Substitutions in a nanobody against a Pseudomonas response regulatory domain

The target was a Pseudomonas response regulatory domain-containing protein: MPKTILIVEDDDLLRDLTAESLSSLYAVAMTCCANADEALHYLCNKEVPSLVMTDIHMPGSMDGLGLAHEIWRRWPTLPVILTSGDAVIDTGLLPARTAFLPKPWEISDLASLINKLVTLPPQVEA

The starting nanobody was: AVQLQASGGGFVQPGGSLRLSCAASGFTISDYVMGWFRQAPGKEREFVSAILRLRGSTYYADSVKGRFTISRDNSKNTVYLQMNSLRAEDTATYYCAAIDERRFSSLYRLAVKYWGQGTQVTVSS

Predicted complex (target, then binder):
Amino acid sequence: MPKTILIVEDDDLLRDLTAESLSSLYAVAMTCCANADEALHYLCNKEVPSLVMTDIHMPGSMDGLGLAHEIWRRWPTLPVILTSGDAVIDTGLLPARTAFLPKPWEISDLASLINKLVTLPPQVEA
Amino acid sequence: AVQLQASGGGFVQPGGSLRLSCAASGFTISDYVMGWFRQAPGKEREFVSAILRLRGSTYYADSVKGRFTISRDNSKNTVYLQMNSLRAEDTATYYCAAIDERRFSSLYRLAVKYWGQGTQVTVSS
Repeated sequence: MPKTILIVEDDDLLRDLTAESLSSLYAVAMTCCANADEALHYLCNKEVPSLVMTDIHMPGSMDGLGLAHEIWRRWPTLPVILTSGDAVIDTGLLPARTAFLPKPWEISDLASLINKLVTLPPQVEA
Repeated sequence: AVQLQASGGGFVQPGGSLRLSCAASGFTISDYVMGWFRQAPGKEREFVSAILRLRGSTYYADSVKGRFTISRDNSKNTVYLQMNSLRAEDTATYYCAAIDERRFSSLYRLAVKYWGQGTQVTVSS
């Protein structure tokens, strides 16, 4: 049963960099979506991932906070990491299984949040 | 000492081609996402292209897609930018950069660890 991280980011370079960095740390599958609507479609039609990481500000009919609200309502045990370049975020109102990661972020900060939220198999060096 | 030495700029007519080279010393380019940025007078330095470390996937600003190609030769520790179908709006100083993929920002210039010296590209009739 492969564990999966769902990465939701509209910037194609940043999305793929994130996936590449996480693949170097964890032996899990990376699934990428370019917007919240794709991500919600994935969540509704595929096996639920172990973690969702989403940018807050994305174009589309729904943004990353909208996606997070759907996840909290429909998959309440699914951990969520929210990312933003906006320094004005009230993290005190986030549910217990949601963490916030401001941009710019470093891979060590991301790994620390992931490890607090979920247990994933580490990547074995080739 | 870390250096990124960009070369290959020059004057070219619209529709022409140039190939930029960026030789690195003091570090190994295969350890970084390598990229090109450009700056026209009075404007902010903007992203042009990047090539990822592991799989070598390439990314381009919308303004250059289909016309520019980034590549690298790890054995020469060198990154290239092939610029075809050049336009007047491509006139700028071009900078190569080593992007620290351990830092993530939607403003890619904020994640640059090493900047190269610029090379001037001028596209005019």

The site combined a helical stretch of the target, D12 to S21, with the adjoining D11 and a second segment, K103 to I107. Its hydrophobic residues, including L13, L14, L17 and W105, lay among the acidic D11, D12, D16, E20 and E106. Numbering is sequential along each chain and follows no antibody scheme. All structures and binding effects described here were computed, not measured. Each variant was built on and compared with the best design so far, called the template.

S106A changed a CDR3 serine that only grazed target D11, L14 and K103. The variant underperformed in silico and could not be placed reliably on the target. Such faint contacts do not explain this, though the hydroxyl may have helped shape the loop.

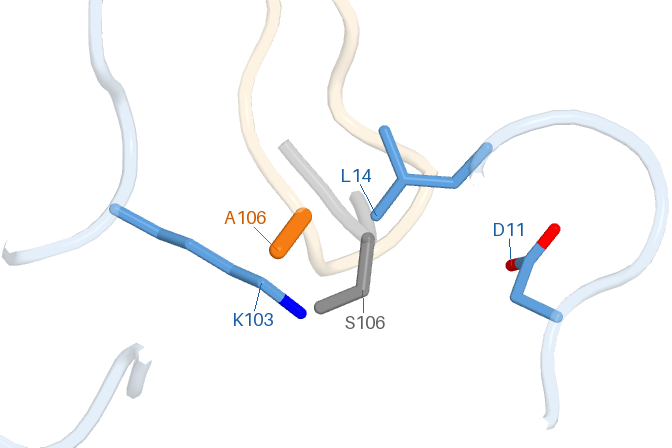
S106A laid onto the template's pose near target D11, L14 and K103, with the old side chain gray, the new one orange and target residues blue. In every panel, a dashed line is a polar contact in that particular model; the discussion ignores those that don't recur across predictions.

R102L and F104L were made together in CDR3. R102 had rested against target I107 and shared a backbone hydrogen bond with it, while F104 packed against target L14, L17, T18 and W105 and bonded to the W105 backbone. The pair was predicted to weaken binding. No dependable pose emerged, and neither leucine can be blamed alone.

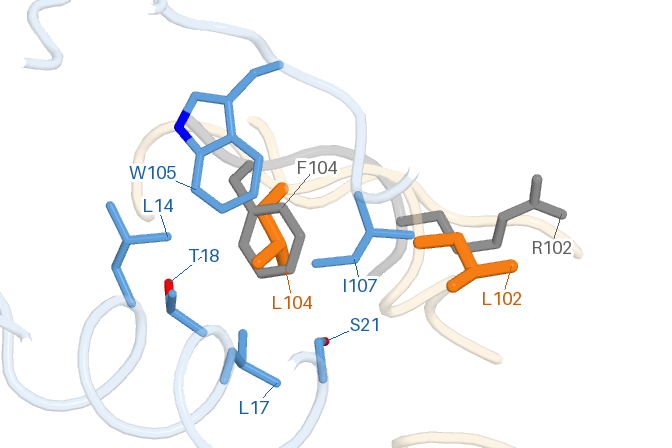
R102L and F104L with target L14, L17, T18, W105 and I107.

In CDR2, L52R replaced a leucine lying on target L13 and L17, and the accompanying Y59H replaced a tyrosine that covered target D12, L13 and D16 and hydrogen-bonded to D16. This variant underperformed by a wide margin in silico, with no convincing pose. A charge among leucines and a smaller ring at 59 are both plausible causes.

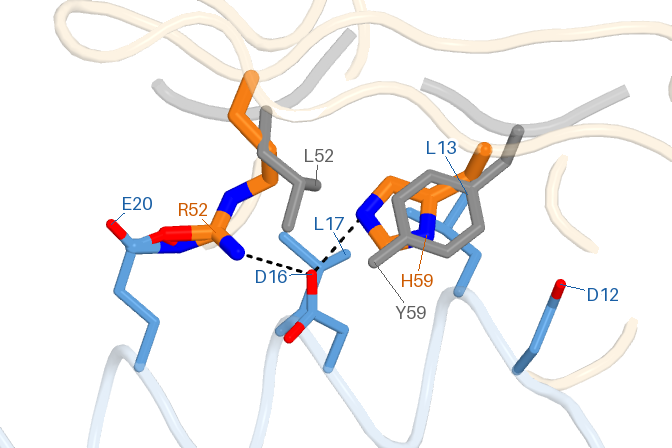
L52R and Y59H with target D12, L13, D16, L17 and E20.

F104D put a carboxylate where the binder's phenyl ring had met target L14, L17, T18 and W105. Predicted binding weakened. The pose was uncertain, but burying a charge in this hydrophobic patch would probably be costly.

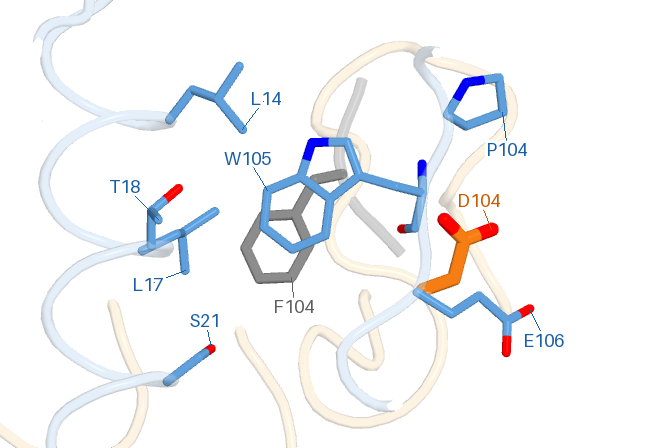
F104D laid onto the template's pose, near target L14, L17, T18 and W105.

E101P replaced a CDR3 glutamate that sat close to target E20. It outperformed the starting design in silico and became the template. Proline packed against target S21 and made a backbone hydrogen bond to it. Binder L54 gained a backbone hydrogen bond to target E20, and binder S105 bonded to the backbone of target W105. Binder F104 switched its backbone partner from target W105 to I107, which binder R102 released. Relief of charge repulsion likely helped, perhaps along with a stiffer loop.

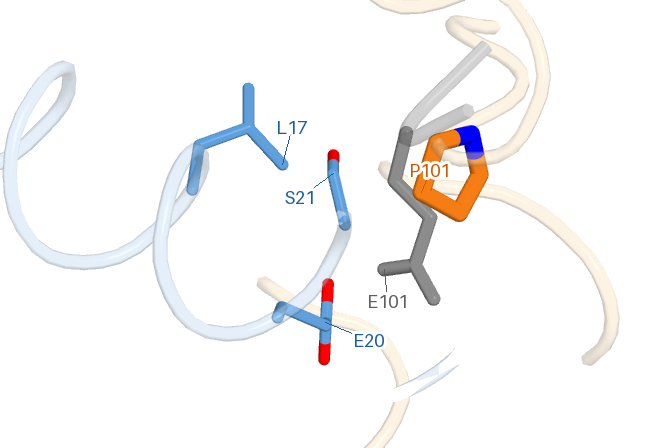
E101P near target L17, E20 and S21, with the old binder laid onto the new pose.

S105Y enlarged the CDR3 serine that now hydrogen-bonded to the backbone of target W105. The substitution was predicted to weaken binding sharply. No reliable complex resulted, possibly because a ring could not fit so near the target's main chain.

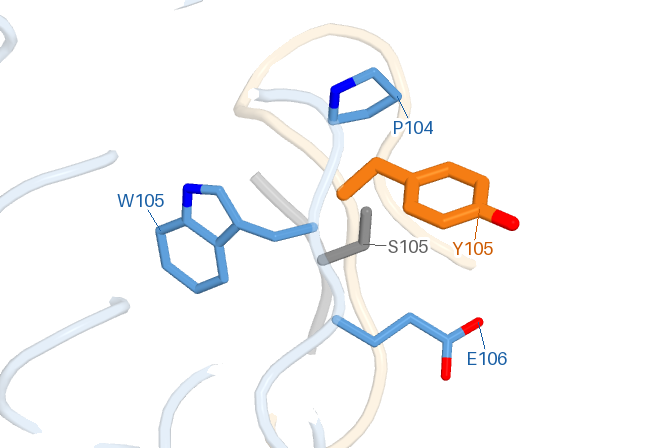
S105Y beside target P104, W105 and E106.

Y108R changed a CDR3 tyrosine that lay against target L13 and L14 and hydrogen-bonded to D11 and the L14 backbone. It underperformed the template in silico. Arginine found no lasting partner, and binder S105 and S106 lost their hydrogen bonds to target W105. The ring may have been steadying this stretch of the loop.

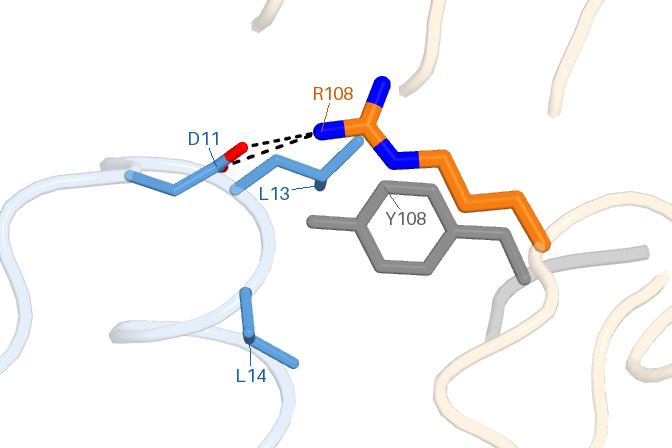
Y108R with target D11, L13 and L14.

R102N shortened a CDR3 arginine that by now only brushed target S24, I107 and A126. It was predicted to strengthen binding and was carried forward. Asparagine packed against target I107 and restored this position's backbone hydrogen bond to it. Binder L52 gained contact with target L13, and binder R103 with target P104. In exchange, the backbone bonds from binder L54 and P101 were lost, binder F104 left target L14, and binder D100 approached the like-charged target E106. A compact residue probably let the two backbones pair more comfortably.

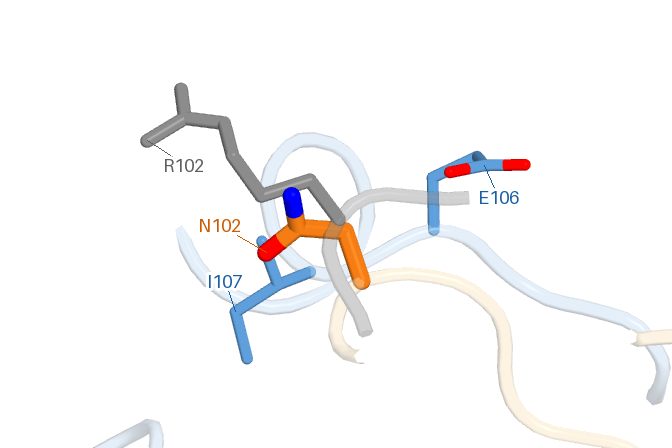
R102N near target E106 and I107, with the old binder laid onto the new pose.

R103K altered a CDR3 arginine that lay against target P104 and formed a salt bridge with E106. Predicted binding was essentially unchanged, and the template stayed. Lysine merely skimmed target W105, binder L52 reached target E20, and binder D100 no longer sat near target E106. The salt bridge was apparently dispensable, or offset by these shifts.

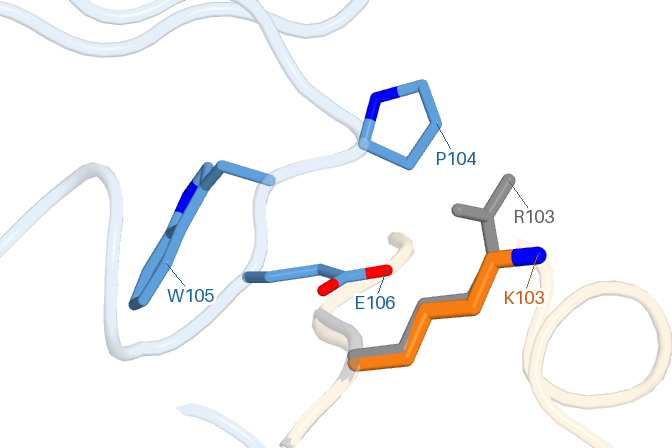
R103K beside target P104, W105 and E106.

Y108K replaced the tyrosine that was hydrogen-bonded to target D11 and packed against D11, L13 and L14. The variant underperformed badly in silico. Lysine held no stable contact, binder F104 stopped packing against target I107, and binder S106 lost a hydrogen bond to target K103, although other contacts formed with target E20 and L14. A flexible cation seemed a poor substitute for a ring lying across leucines.

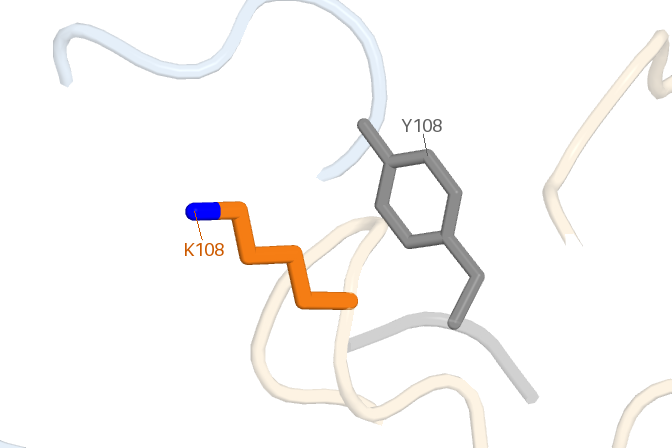
Y108K with the old binder laid onto the new pose and no target residue near enough to draw.

Y59W exchanged the CDR2 tyrosine on target D12, L13 and D16 for a larger aromatic. Binding was predicted to be much weaker, and the binder had no trustworthy placement. The indole may have been too bulky, and it lacks the hydroxyl that could bond to D16.

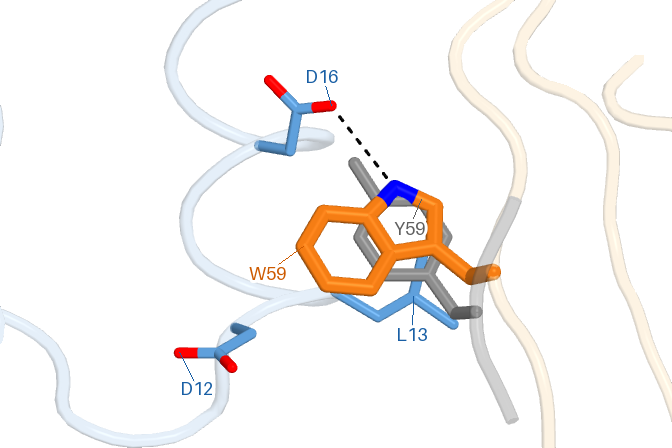
Y59W with target D12, L13 and D16.

N102R and R103W were combined, replacing the asparagine paired with target I107 and the arginine on target P104 and E106. Together they greatly underperformed in silico. R102 lay against target S24 instead, and W103 hardly reached I107. Binder P101 regained its hold on target S21, but binder L52 left target L13, and binder F104 lost the backbone bond to target W105 that it made in this template. Disrupted backbone pairing is a likely cause, though neither substitution was isolated here.

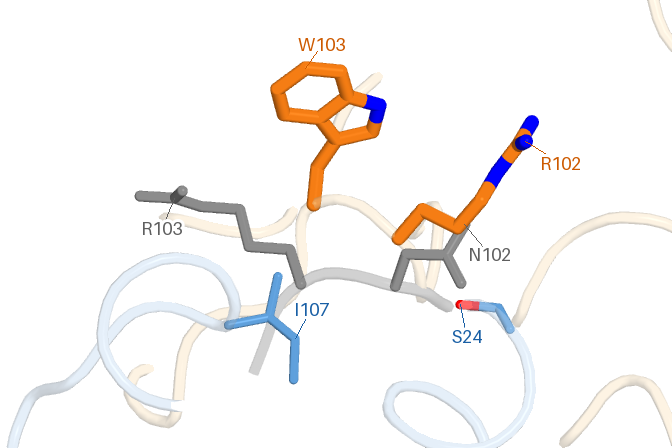
N102R and R103W near target S24 and I107, with the old binder laid onto the new pose.

R55S changed a CDR2 arginine by then only glancing target E20, while R103I removed the arginine on target P104 and E106. The pair outperformed the template in silico and replaced it. Serine hydrogen-bonded to E20 through both side chain and backbone. Isoleucine made only faint contact with target W105 and E106, and binder D100 was no longer close to E106. The bonds to E20 are an appealing explanation, but the credit cannot be divided.

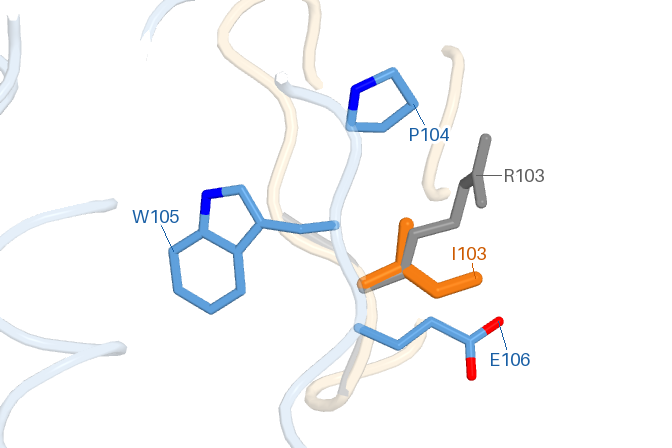
R103I beside target P104, W105 and E106.

Y59F and Y108R altered the tyrosines that hydrogen-bonded to target D16 and D11, respectively. They were predicted to weaken binding. Phenylalanine kept the packing but lost the bond to D16. Arginine formed salt bridges with target D11 and D12 but gave up L13 and L14. The new charge pairs apparently could not repay the combined losses.

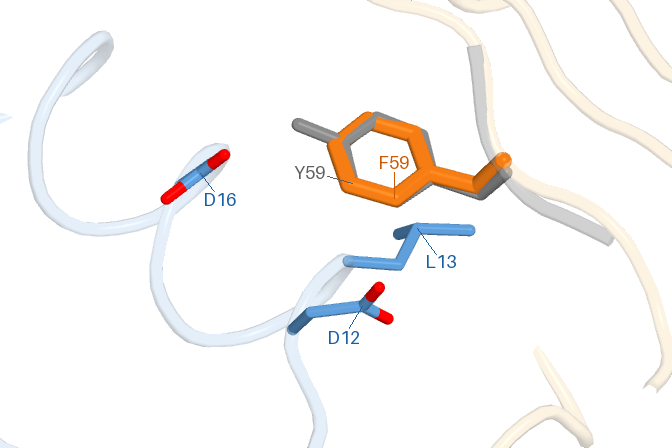
Y59F with target D12, L13 and D16.

L52H, at a leucine now touching target L13, D16, L17 and E20, was paired with Y59F at the tyrosine bonded to D16. Predicted binding fell steeply. Histidine kept L17 and hydrogen-bonded to E20 but left L13 and D16, and F59 again lacked its hydrogen bond. Binder S55 also lost its bonds to E20, and binder Y108 its contact with target L14. Histidine may have competed with S55 for E20, compounding the missing hydroxyl.

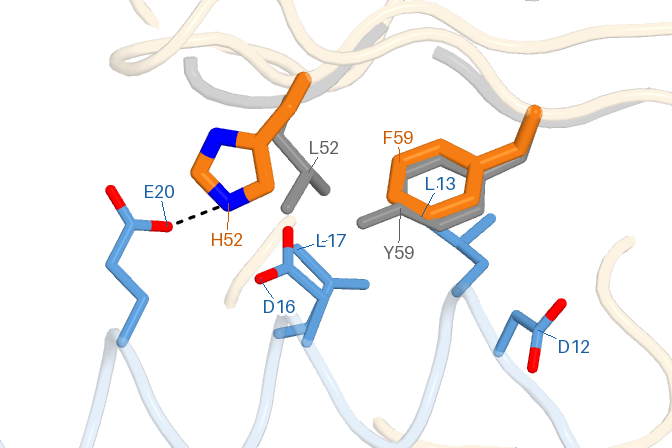
L52H and Y59F with target D12, L13, D16, L17 and E20.

R53N changed a CDR2 arginine that scarcely met target E20, and F104I replaced the ring lying on target L17, T18, W105 and I107. This variant outperformed the template in silico, and both substitutions were kept. Asparagine only grazed L17. Isoleucine packed against L14, L17 and W105 and retained the backbone bond to W105. Binder V33 in CDR1 now reached L17, while binder N102 stopped packing against I107 but stayed bonded to it. A branched aliphatic side chain may fit these leucines well, although its effect was not separated from that of R53N.

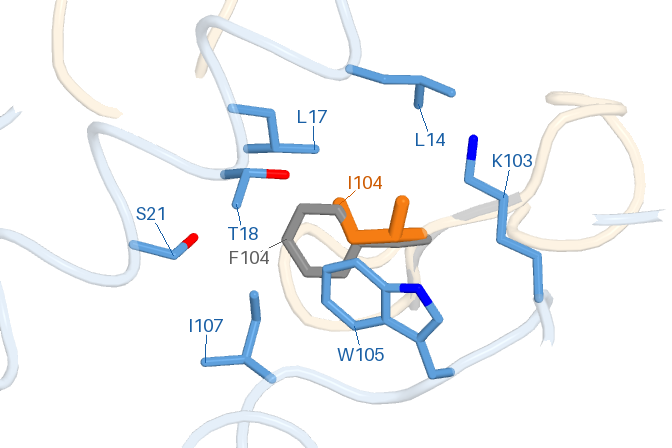
F104I with target L14, L17, T18, W105 and I107.

That variant was the best overall, carrying R53N, R55S, E101P, R102N, R103I and F104I. It far outperformed the start in silico and had a confidently predicted interface. Its sequence was: AVQLQASGGGFVQPGGSLRLSCAASGFTISDYVMGWFRQAPGKEREFVSAILNLSGSTYYADSVKGRFTISRDNSKNTVYLQMNSLRAEDTATYYCAAIDPNIISSLYRLAVKYWGQGTQVTVSS

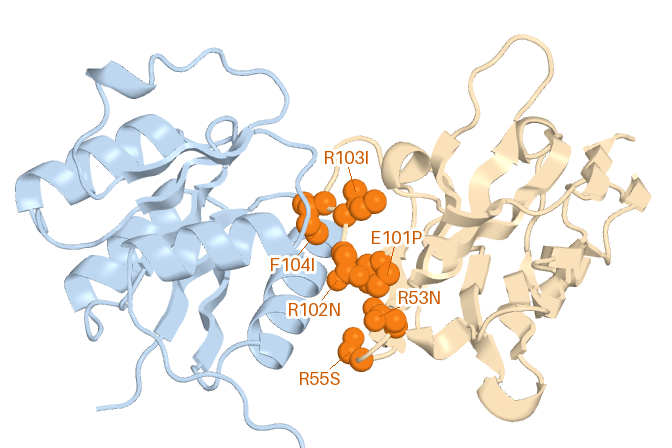
The final complex, with the target pale blue, the binder pale orange and side chains that differ from the start as orange spheres.

The predictions favored a binder that covers target L13, L14, L17 and W105 with hydrophobic side chains, here V33, framework F47, L52 and isoleucine or phenylalanine at 104. They favored tyrosines at binder 59 and 108, each packing on the helix while hydrogen-bonding to an aspartate. They also favored backbone pairing of binder 102 and 104 with target I107 and W105, with proline at binder 101, asparagine at 102 and serines retained at 105 and 106. Binder L54 and a small hydrogen-bond donor at 55 suited target E20, and binder 103 needed no salt bridge. The things to avoid were acids at binder 101 or 104, tryptophan at 59, a bulky ring at 105 and, less certainly, polar residues at 52. Acidic as the site is, trading the tyrosine at 108 for a positive charge was consistently predicted to weaken binding.